# Reshaping a nanobody against an MmpS family protein

The target is an MmpS family transport accessory protein from Sphingobacterium.

Target sequence: MKNLRNLSLILLSLTFTLSSCSKDDEPTPGSETKEVQYKIIGSTGVNISTIVYYDGDTPVSKTGNFGSEWTSEAKISTKTPMISANGMGPNDNSTLKAQIIVDGKVVKESAASTGKILQTNVSLF

Starting nanobody, numbered sequentially along its chain: EVQLVESGGGVVQPGGSLRLSCVASRIIYGLNFMAWYRQTPGNQRDWLATIVIGVPSRYADSVKGRFTVSRDNAKNTVYLQMNSLRPEDTALYYCRDMMNGYWGQGTLVTVSS

Predicted structure:
């Protein structure tokens, strides 16, 4: 009898403590540095023209003729893991999507955008 | 081809406020990744703030807490609200379309007593 009441009080105390610690100690989204790799994937004939992401806390913009696929360096450290890209496709069925890769595995992928004028973005937020 | 026009620069006393505007035209992809920079004579352009769809805005440490970036999609405009201005904020201020690689012409901000 007394042991069941003590277990209930301990469980209630633990629940209250977890709620308080969770609120106060949880990091603010976008405050932690993450190490990521990015990939931009277009369908056949797509030309990726612009790629923008954060390196550290600073935005980086790359403009050029990157073809239908682009992959970043293996480790990019940032508090803002995201990538955006523009492309042009040869037809209305052309696609463009983006991936965030952590430790060699795709952890997030955008929905494929479709059309002749293509834009995609993905983030870990 | 995107064209960007900054406005709202001027002369202000220390501790004052200004709101800069950047109006975009001839947009193909929208204003999905926009940034503000500033430049003093003889120096490179320094990044200040970025506004990006779907992620938190980011600020350089030198302006964090004093400057706020915002956008009005209906007007194709991004803004830089600058508060608690200091003499060292005196510079030519540029907006940049990161997705299209274009810069505006700049607007001059002078903070002096």
């Amino acid at each position: 009898m007394k042991n069941l009441r003590n277990l209930s009080l301990i469980l209630l105390s633990l629940t209250f403590t977890l709620s308080s610690c969770s609120k106060d100690d949880e990091p603010t989204p976008g405050s932690e540095t993450k190490e990521v790799q990015y990939k931009i994937i277009g369908s056949t004939g797509v030309n990726i023209s612009t790629i923008v992401y954060y390196d550290g806390d600073t935005p980086v913009s790359k403009t050029g003729n990157f073809g239908s696929e682009w992959t970043s360096e293996a480790k990019i450290s940032t508090k803002t893991p995201m990538i955006s890209a523009n492309g042009m496709g040869p037809n209305d069925n052309s696609t463009l999507k983006a991936q965030i890769i952590v430790d060699g595995k795709v952890v997030k992928e955008s929905a494929a955008s479709t059309g002749k004028i293509l834009q995609t973005n993905v983030s870990l937020f | 081809e995107v064209q960007l026009v900054e406005s709202g620069g001027g002369v202000v006393q220390p501790g004052g406020s200004l709101r800069l505007s950047c109006v975009a035209s001839r947009i193909i992809y929208g204003l999905n990744f926009m940034a503000w920079y500033r430049q003093t004579p003889g120096n490179q352009r320094d990044w200040l703030a970025t506004i990006v769809i779907g992620v938190p805005s980011r600020y350089a440490d030198s302006v964090k807490g004093r400057f706020t970036v915002s956008r009005d999609n209906a007007k194709n405009t991004v803004y830089l609200q600058m508060n608690s201005l200091r003499p060292e904020d005196t510079a030519l201020y540029y907006c940049r379309d990161m997705m299209n690689g274009y810069w505006g012409q700049g607007t001059l901000v002078t903070v002096s007593s």

All structures and binding effects here are computed rather than measured, and they may be mistaken.

## 1. F33Y and R96K

What happens if the binder takes F33Y in CDR1 and R96K in CDR3? The predicted effect is negative, and the starting design remains the parent.

Binder F33 lies against target V52, Y54, P59 and M82, while binder R96 only grazes target S61. An added hydroxyl may suit that greasy patch poorly, but the variant cannot be placed reliably, and neither substitution is tested alone.

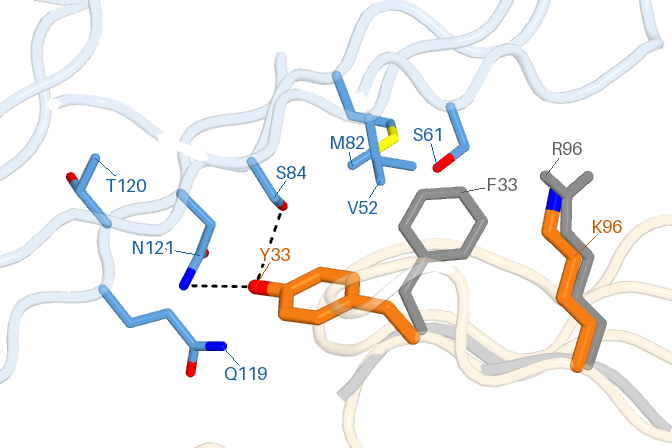
F33Y and R96K, with old side chains in gray, new ones in orange, and target residues including V52, S61 and M82 in blue. Dashes in these pictures mark polar contacts in a single prediction; the text goes by what most predictions agree on, which may be fewer bonds.

## 2. G54F and R58F

How does CDR2 respond to a pair of phenylalanines, G54F and R58F? The modelled interface deteriorates sharply, so both are dropped.

Binder R58 rests on target Y54 and hydrogen-bonds to target T80 and the K79 backbone, bonds that a phenyl ring cannot make. Binder G54 skims target S123 and F125, where a ring might not fit. With no trustworthy pose, both explanations remain guesses.

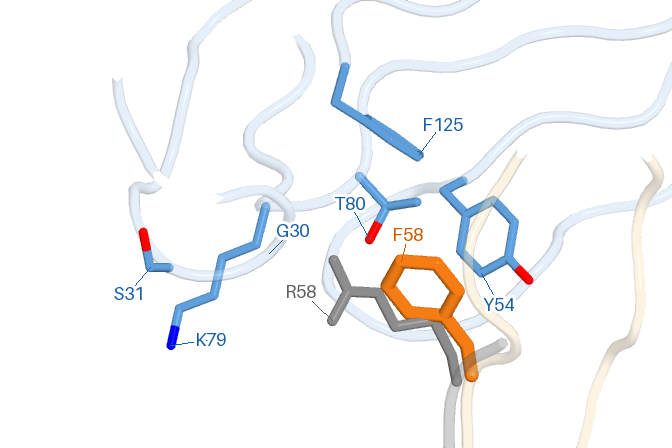
R58F beside target Y54, K79, T80 and F125.

## 3. N32T and G101Q

What about N32T in CDR1 together with G101Q in CDR3? The modelled interface improves, and this variant becomes the parent.

Binder T32 keeps the hydrogen bond that asparagine made to target Q119. Where glycine had no lasting contact, binder Q101 hydrogen-bonds to target S61 and leans on T63. The pose shifts, and binder M98 loses its backbone bond to target S61. Glutamine's reach toward these polar strand residues plausibly helps, though the two substitutions cannot be separated.

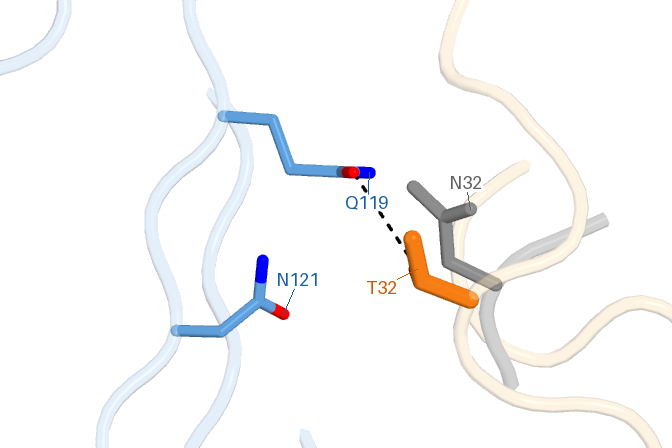
N32T beside target Q119 and N121.

## 4. Y29F

What does removing a CDR1 hydroxyl with Y29F do? Its predicted effect is negative, and the parent keeps tyrosine.

Binder Y29 sits against target N86, I117 and Q119. Phenylalanine retains these neighbours and adds target M88 and L118, while binder T32 settles against target Q119. The contacts do not explain the setback: touching more residues need not make a better design.

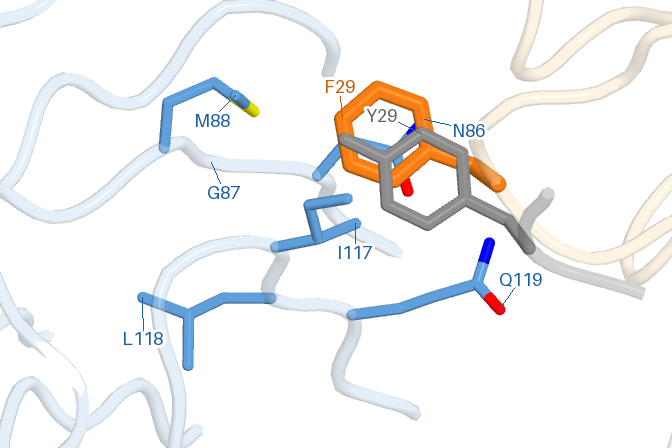
Y29F among target N86, M88, I117, L118 and Q119.

## 5. T50M and Q101S

Suppose T50M lengthens a CDR2 side chain while Q101S shortens one in CDR3: what follows? A strongly negative predicted effect, which leaves the parent unchanged.

Binder M50 extends beyond threonine's partner, target Y54, to M82 and F125. Nearby packing rearranges, and binder F33 leaves target P59. Binder S101 merely brushes target S61 and T63, without glutamine's hydrogen bond. Crowding at 50, lost reach at 101, or both could be responsible.

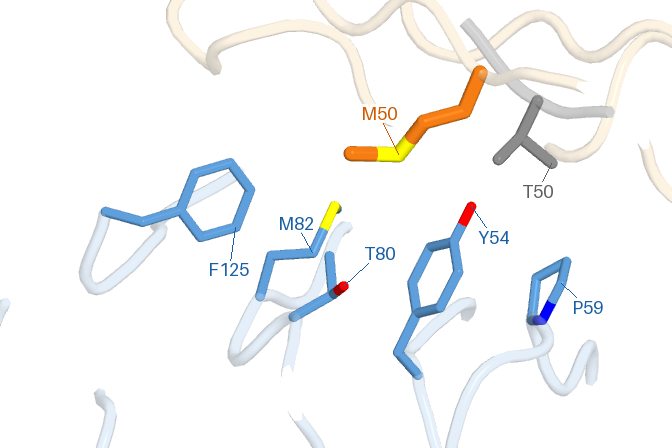
T50M with target Y54, P59, M82 and F125.

## 6. I28V and R58Y

Where do I28V in CDR1 and R58Y in CDR2 take the design? The modelled interface deteriorates greatly, and neither is kept.

Binder V28 meets target I117 more fully than isoleucine did. Binder Y58 lies on target Y54 and T80 but lacks arginine's hydrogen bonds to target T80 and the G30 and K79 backbones. Binder F33 also loses target Y54, and binder M99 its backbone bond to target N86. Ring packing seems a poor replacement for arginine's polar links to these loops.

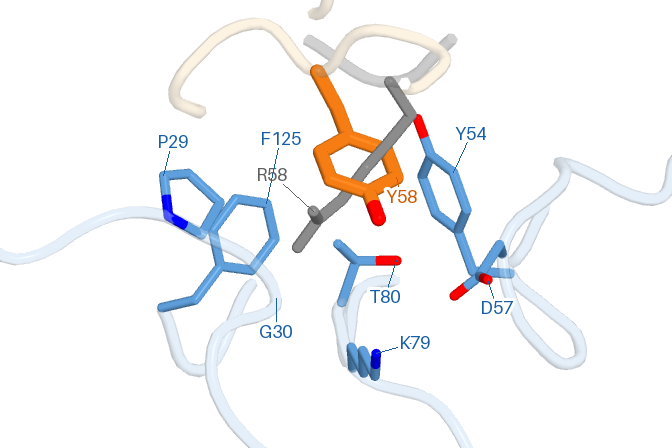
R58Y with target G30, Y54, K79 and T80.

## 7. Y29K and P56N

How do two polar replacements, Y29K in CDR1 and P56N in CDR2, fare? Their predicted effect is heavily negative, so the parent stands.

Binder K29 touches target I117 and bonds to its backbone, but gives up the ring's contacts with target N86 and Q119. Binder N56 still meets target F125, as proline did, while binder F33 loses target Y54. A flexible lysine may cover this surface less well than a ring, and removing proline may loosen CDR2.

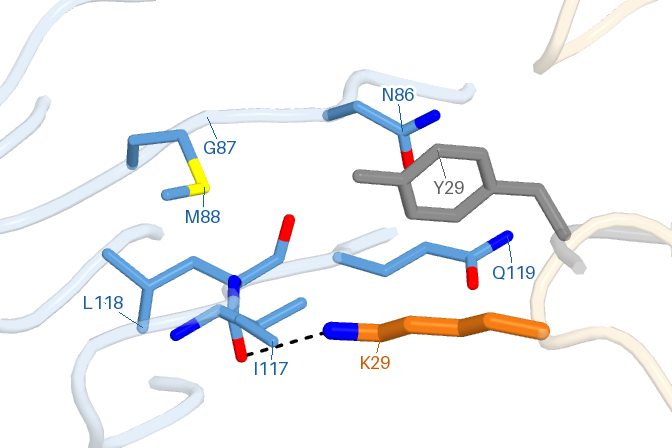
Y29K near target N86, I117 and Q119.

## 8. M98E and N100F

What if CDR3 receives both M98E and N100F? The modelled interface deteriorates severely, and the pair is discarded.

In the parent, binder M98 nestles against target V52 and P59, whereas binder N100 hardly reaches target N86. A charge on that nonpolar patch could be costly, but the variant's placement is too uncertain to show what either new side chain does.

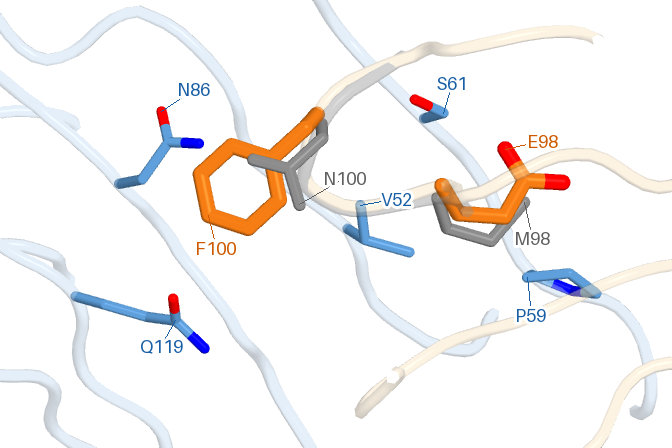
M98E and N100F with target V52, P59, S61 and N86.

## 9. P56W

What comes of P56W alone in CDR2? The predicted effect is strongly negative, and proline stays.

Binder P56 rests against target F125, and no dependable pose emerges with tryptophan. Proline is compact and restricts the backbone, so its fit or its shaping of the loop may matter. That would also agree with the earlier variant containing P56N.

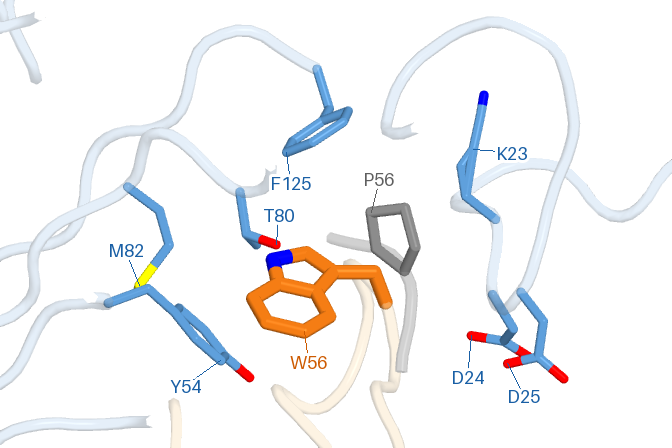
P56W laid onto the parent's pose, near target Y54, T80, M82 and F125.

## 10. R58L and M99Q

How does the binder take R58L in CDR2 with M99Q in CDR3? The modelled interface deteriorates, and neither goes forward.

Binder L58 contacts target Y54 and T80 without arginine's hydrogen bonds. Binder M99 had spanned target V52, S84, A85, N86 and Q119. Glutamine keeps part of that packing and bonds to target T50 and S84, but loses the backbone bond to N86. Its new polar contacts apparently do not offset what the pair gives up.

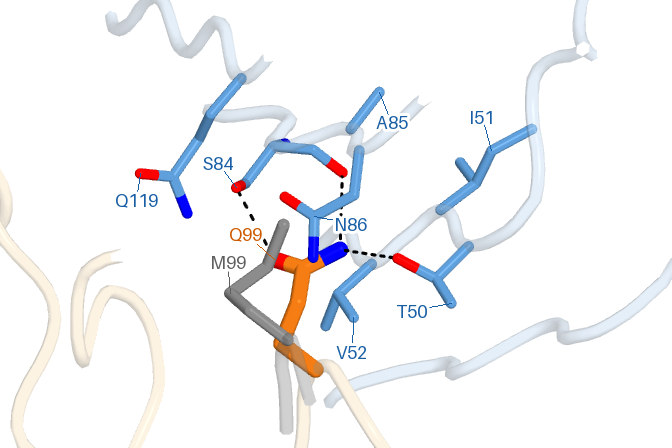
M99Q among target T50, V52, S84 and N86.

## 11. S57G and M99G

What happens when S57G in CDR2 and M99G in CDR3 introduce glycines? The predicted effect is negative by a wide margin, and the parent is retained.

Binder position 57 has no stable target contact either way. Binder G99 makes a backbone hydrogen bond to target T50, but all of methionine's packing vanishes, and binder R58 loses its bond to the target K79 backbone. Uncovering the strands is a likely cost, perhaps compounded by floppier loops.

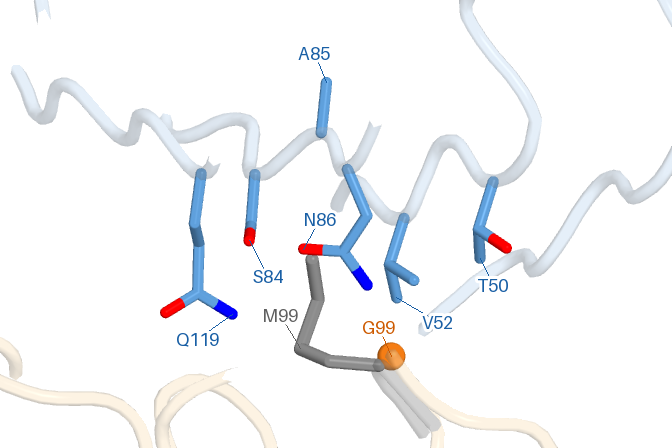
M99G with target T50, V52, S84, A85 and N86.

## 12. I28Y and R58F

And the aromatic pair of I28Y in CDR1 and R58F in CDR2? Here the modelled interface deteriorates steeply, so the parent holds.

Binder I28 only skirts target I117, whereas binder R58 bonds to target T80 and the G30 and K79 backbones. The variant has no reliable pose. Every replacement of R58 has fared poorly, which casts suspicion on losing arginine, although each came with another substitution.

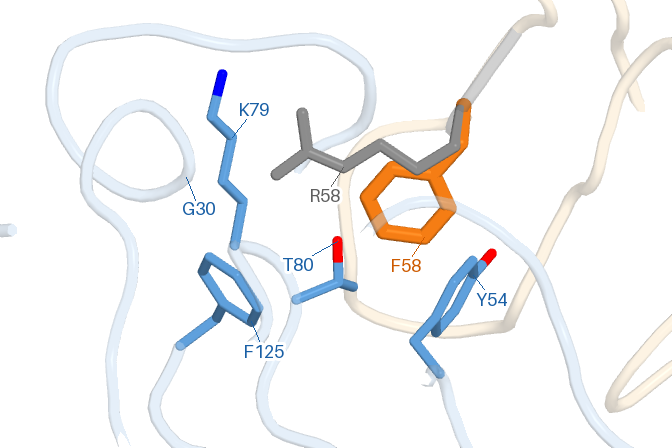
R58F laid onto the parent's pose, beside target G30, Y54, K79 and T80.

## 13. T50S

What does trimming a methyl group from CDR2 with T50S do? The predicted effect is strongly positive, making this variant the parent.

Binder S50 touches target Y54 just as threonine did, and binder V55 loses contact with target T80. These contacts do not account for the gain. A smaller side chain may let the surfaces settle together, which would fit the poor showing of the variant with methionine here.

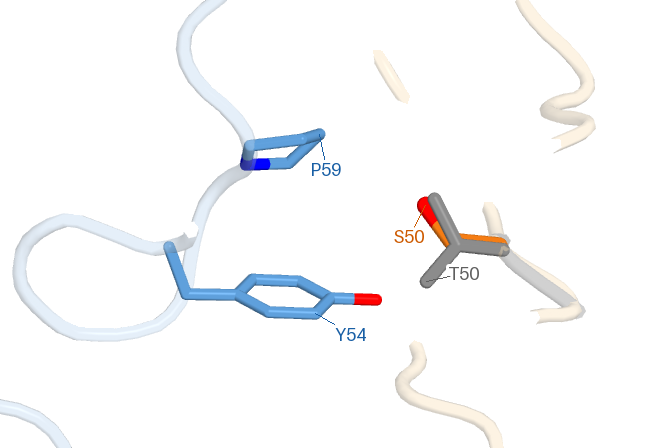
T50S beside target Y54 and P59.

## 14. V55S

What about another CDR2 serine, from V55S? The modelled interface deteriorates, and valine is kept.

Binder V55 presses on target M82 and F125, which serine scarcely reaches. Backbone hydrogen bonds appear from binder G30 to target Q119 and from binder G54 to target S123, while binder M99 leaves target Q119. The methionine and phenylalanine of this target patch probably prefer a nonpolar partner.

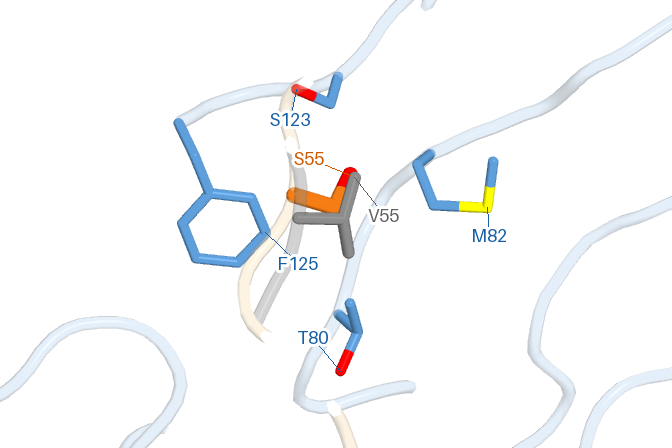
V55S with target T80, M82, S123 and F125.

## 15. S50T and I53T

What results from restoring threonine with S50T and adding I53T, also in CDR2? The predicted effect is negative, so S50 and I53 remain.

Binder position 50 still meets target Y54, and binder position 53 has no persistent target contact in either form. Binder V55 regains target T80, but binder R58 loses its packing there, and binder T32 its hydrogen bond to target Q119. This fits a preference for serine at 50, though I53T may contribute.

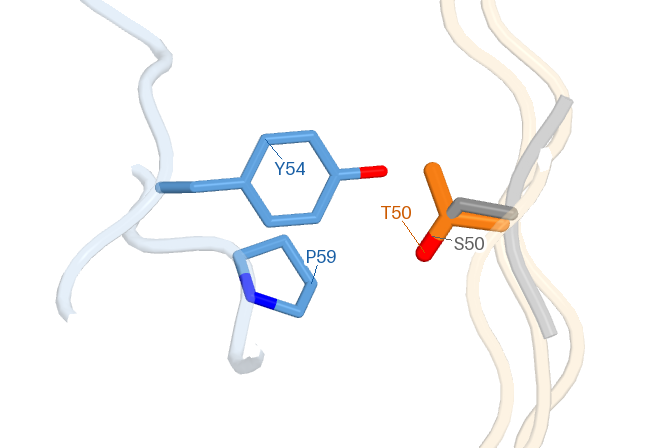
S50T beside target Y54 and P59.

## 16. I28Y and Y29F

How do the CDR1 substitutions I28Y and Y29F behave together? The modelled interface improves, and both are carried forward.

Binder Y28 lies on target I117, as isoleucine did. Binder F29 keeps target I117, L118 and Q119 but gives up N86 and a hydrogen bond to the G87 backbone. Binder T32 gains packing against target Q119.

Y29F alone was unfavorable earlier, so the gain may come from Y28, or from how the neighbouring rings share this surface. The parent has also acquired S50 since then, so neither substitution can claim the credit.

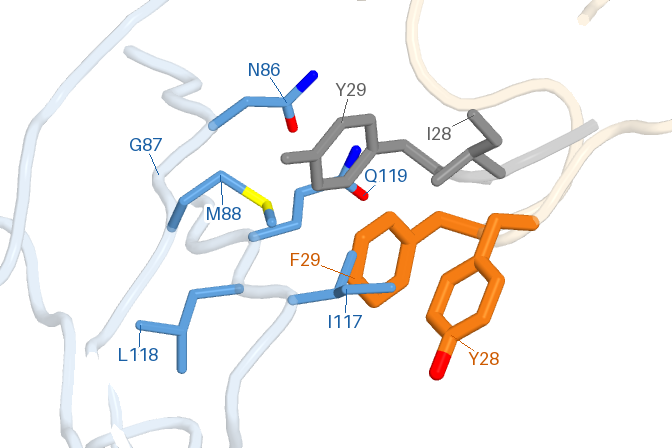
I28Y and Y29F with target N86, G87, I117, L118 and Q119.

## What this target wants from a binder

The best design carries I28Y, Y29F, N32T, T50S and G101Q, and its confidently modelled interface improves greatly on the start.

Final sequence: EVQLVESGGGVVQPGGSLRLSCVASRIYFGLTFMAWYRQTPGNQRDWLASIVIGVPSRYADSVKGRFTVSRDNAKNTVYLQMNSLRPEDTALYYCRDMMNQYWGQGTLVTVSS

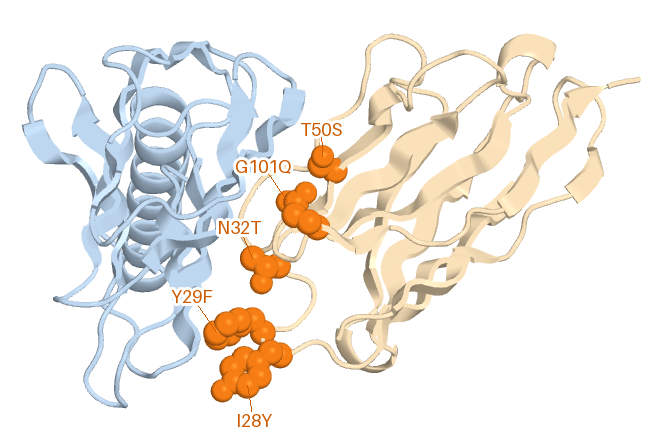
The final complex, with the target pale blue, the binder pale orange and the side chains that differ from the start as orange spheres.

The predictions favor a nonpolar centre, with binder F33, framework W47 and M98 covering the patch formed by target V52, Y54, P59 and M82. Beside it, they favor binder M99 lying across the target's strands, and compact, nonpolar binder V55 and P56 against target F125. Small serine at binder position 50, facing target Y54, gives the clearest predicted gain from a single substitution.

Around that centre, the favored side chains form hydrogen bonds: binder R58 to the target's K79–T80 loop, binder T32 to target Q119, and binder Q101 to target S61. Aromatic binder Y28 and F29 are favored as a pair near target I117.

The predictions disfavor tryptophan at binder position 56 and serine at 55. Less certainly, because the evidence comes from paired substitutions, they also argue against replacing the binder's R58 or M99, adding bulk at 50 or 54, shortening Q101, adding a hydroxyl at 33, or placing a charge at 29 or 98.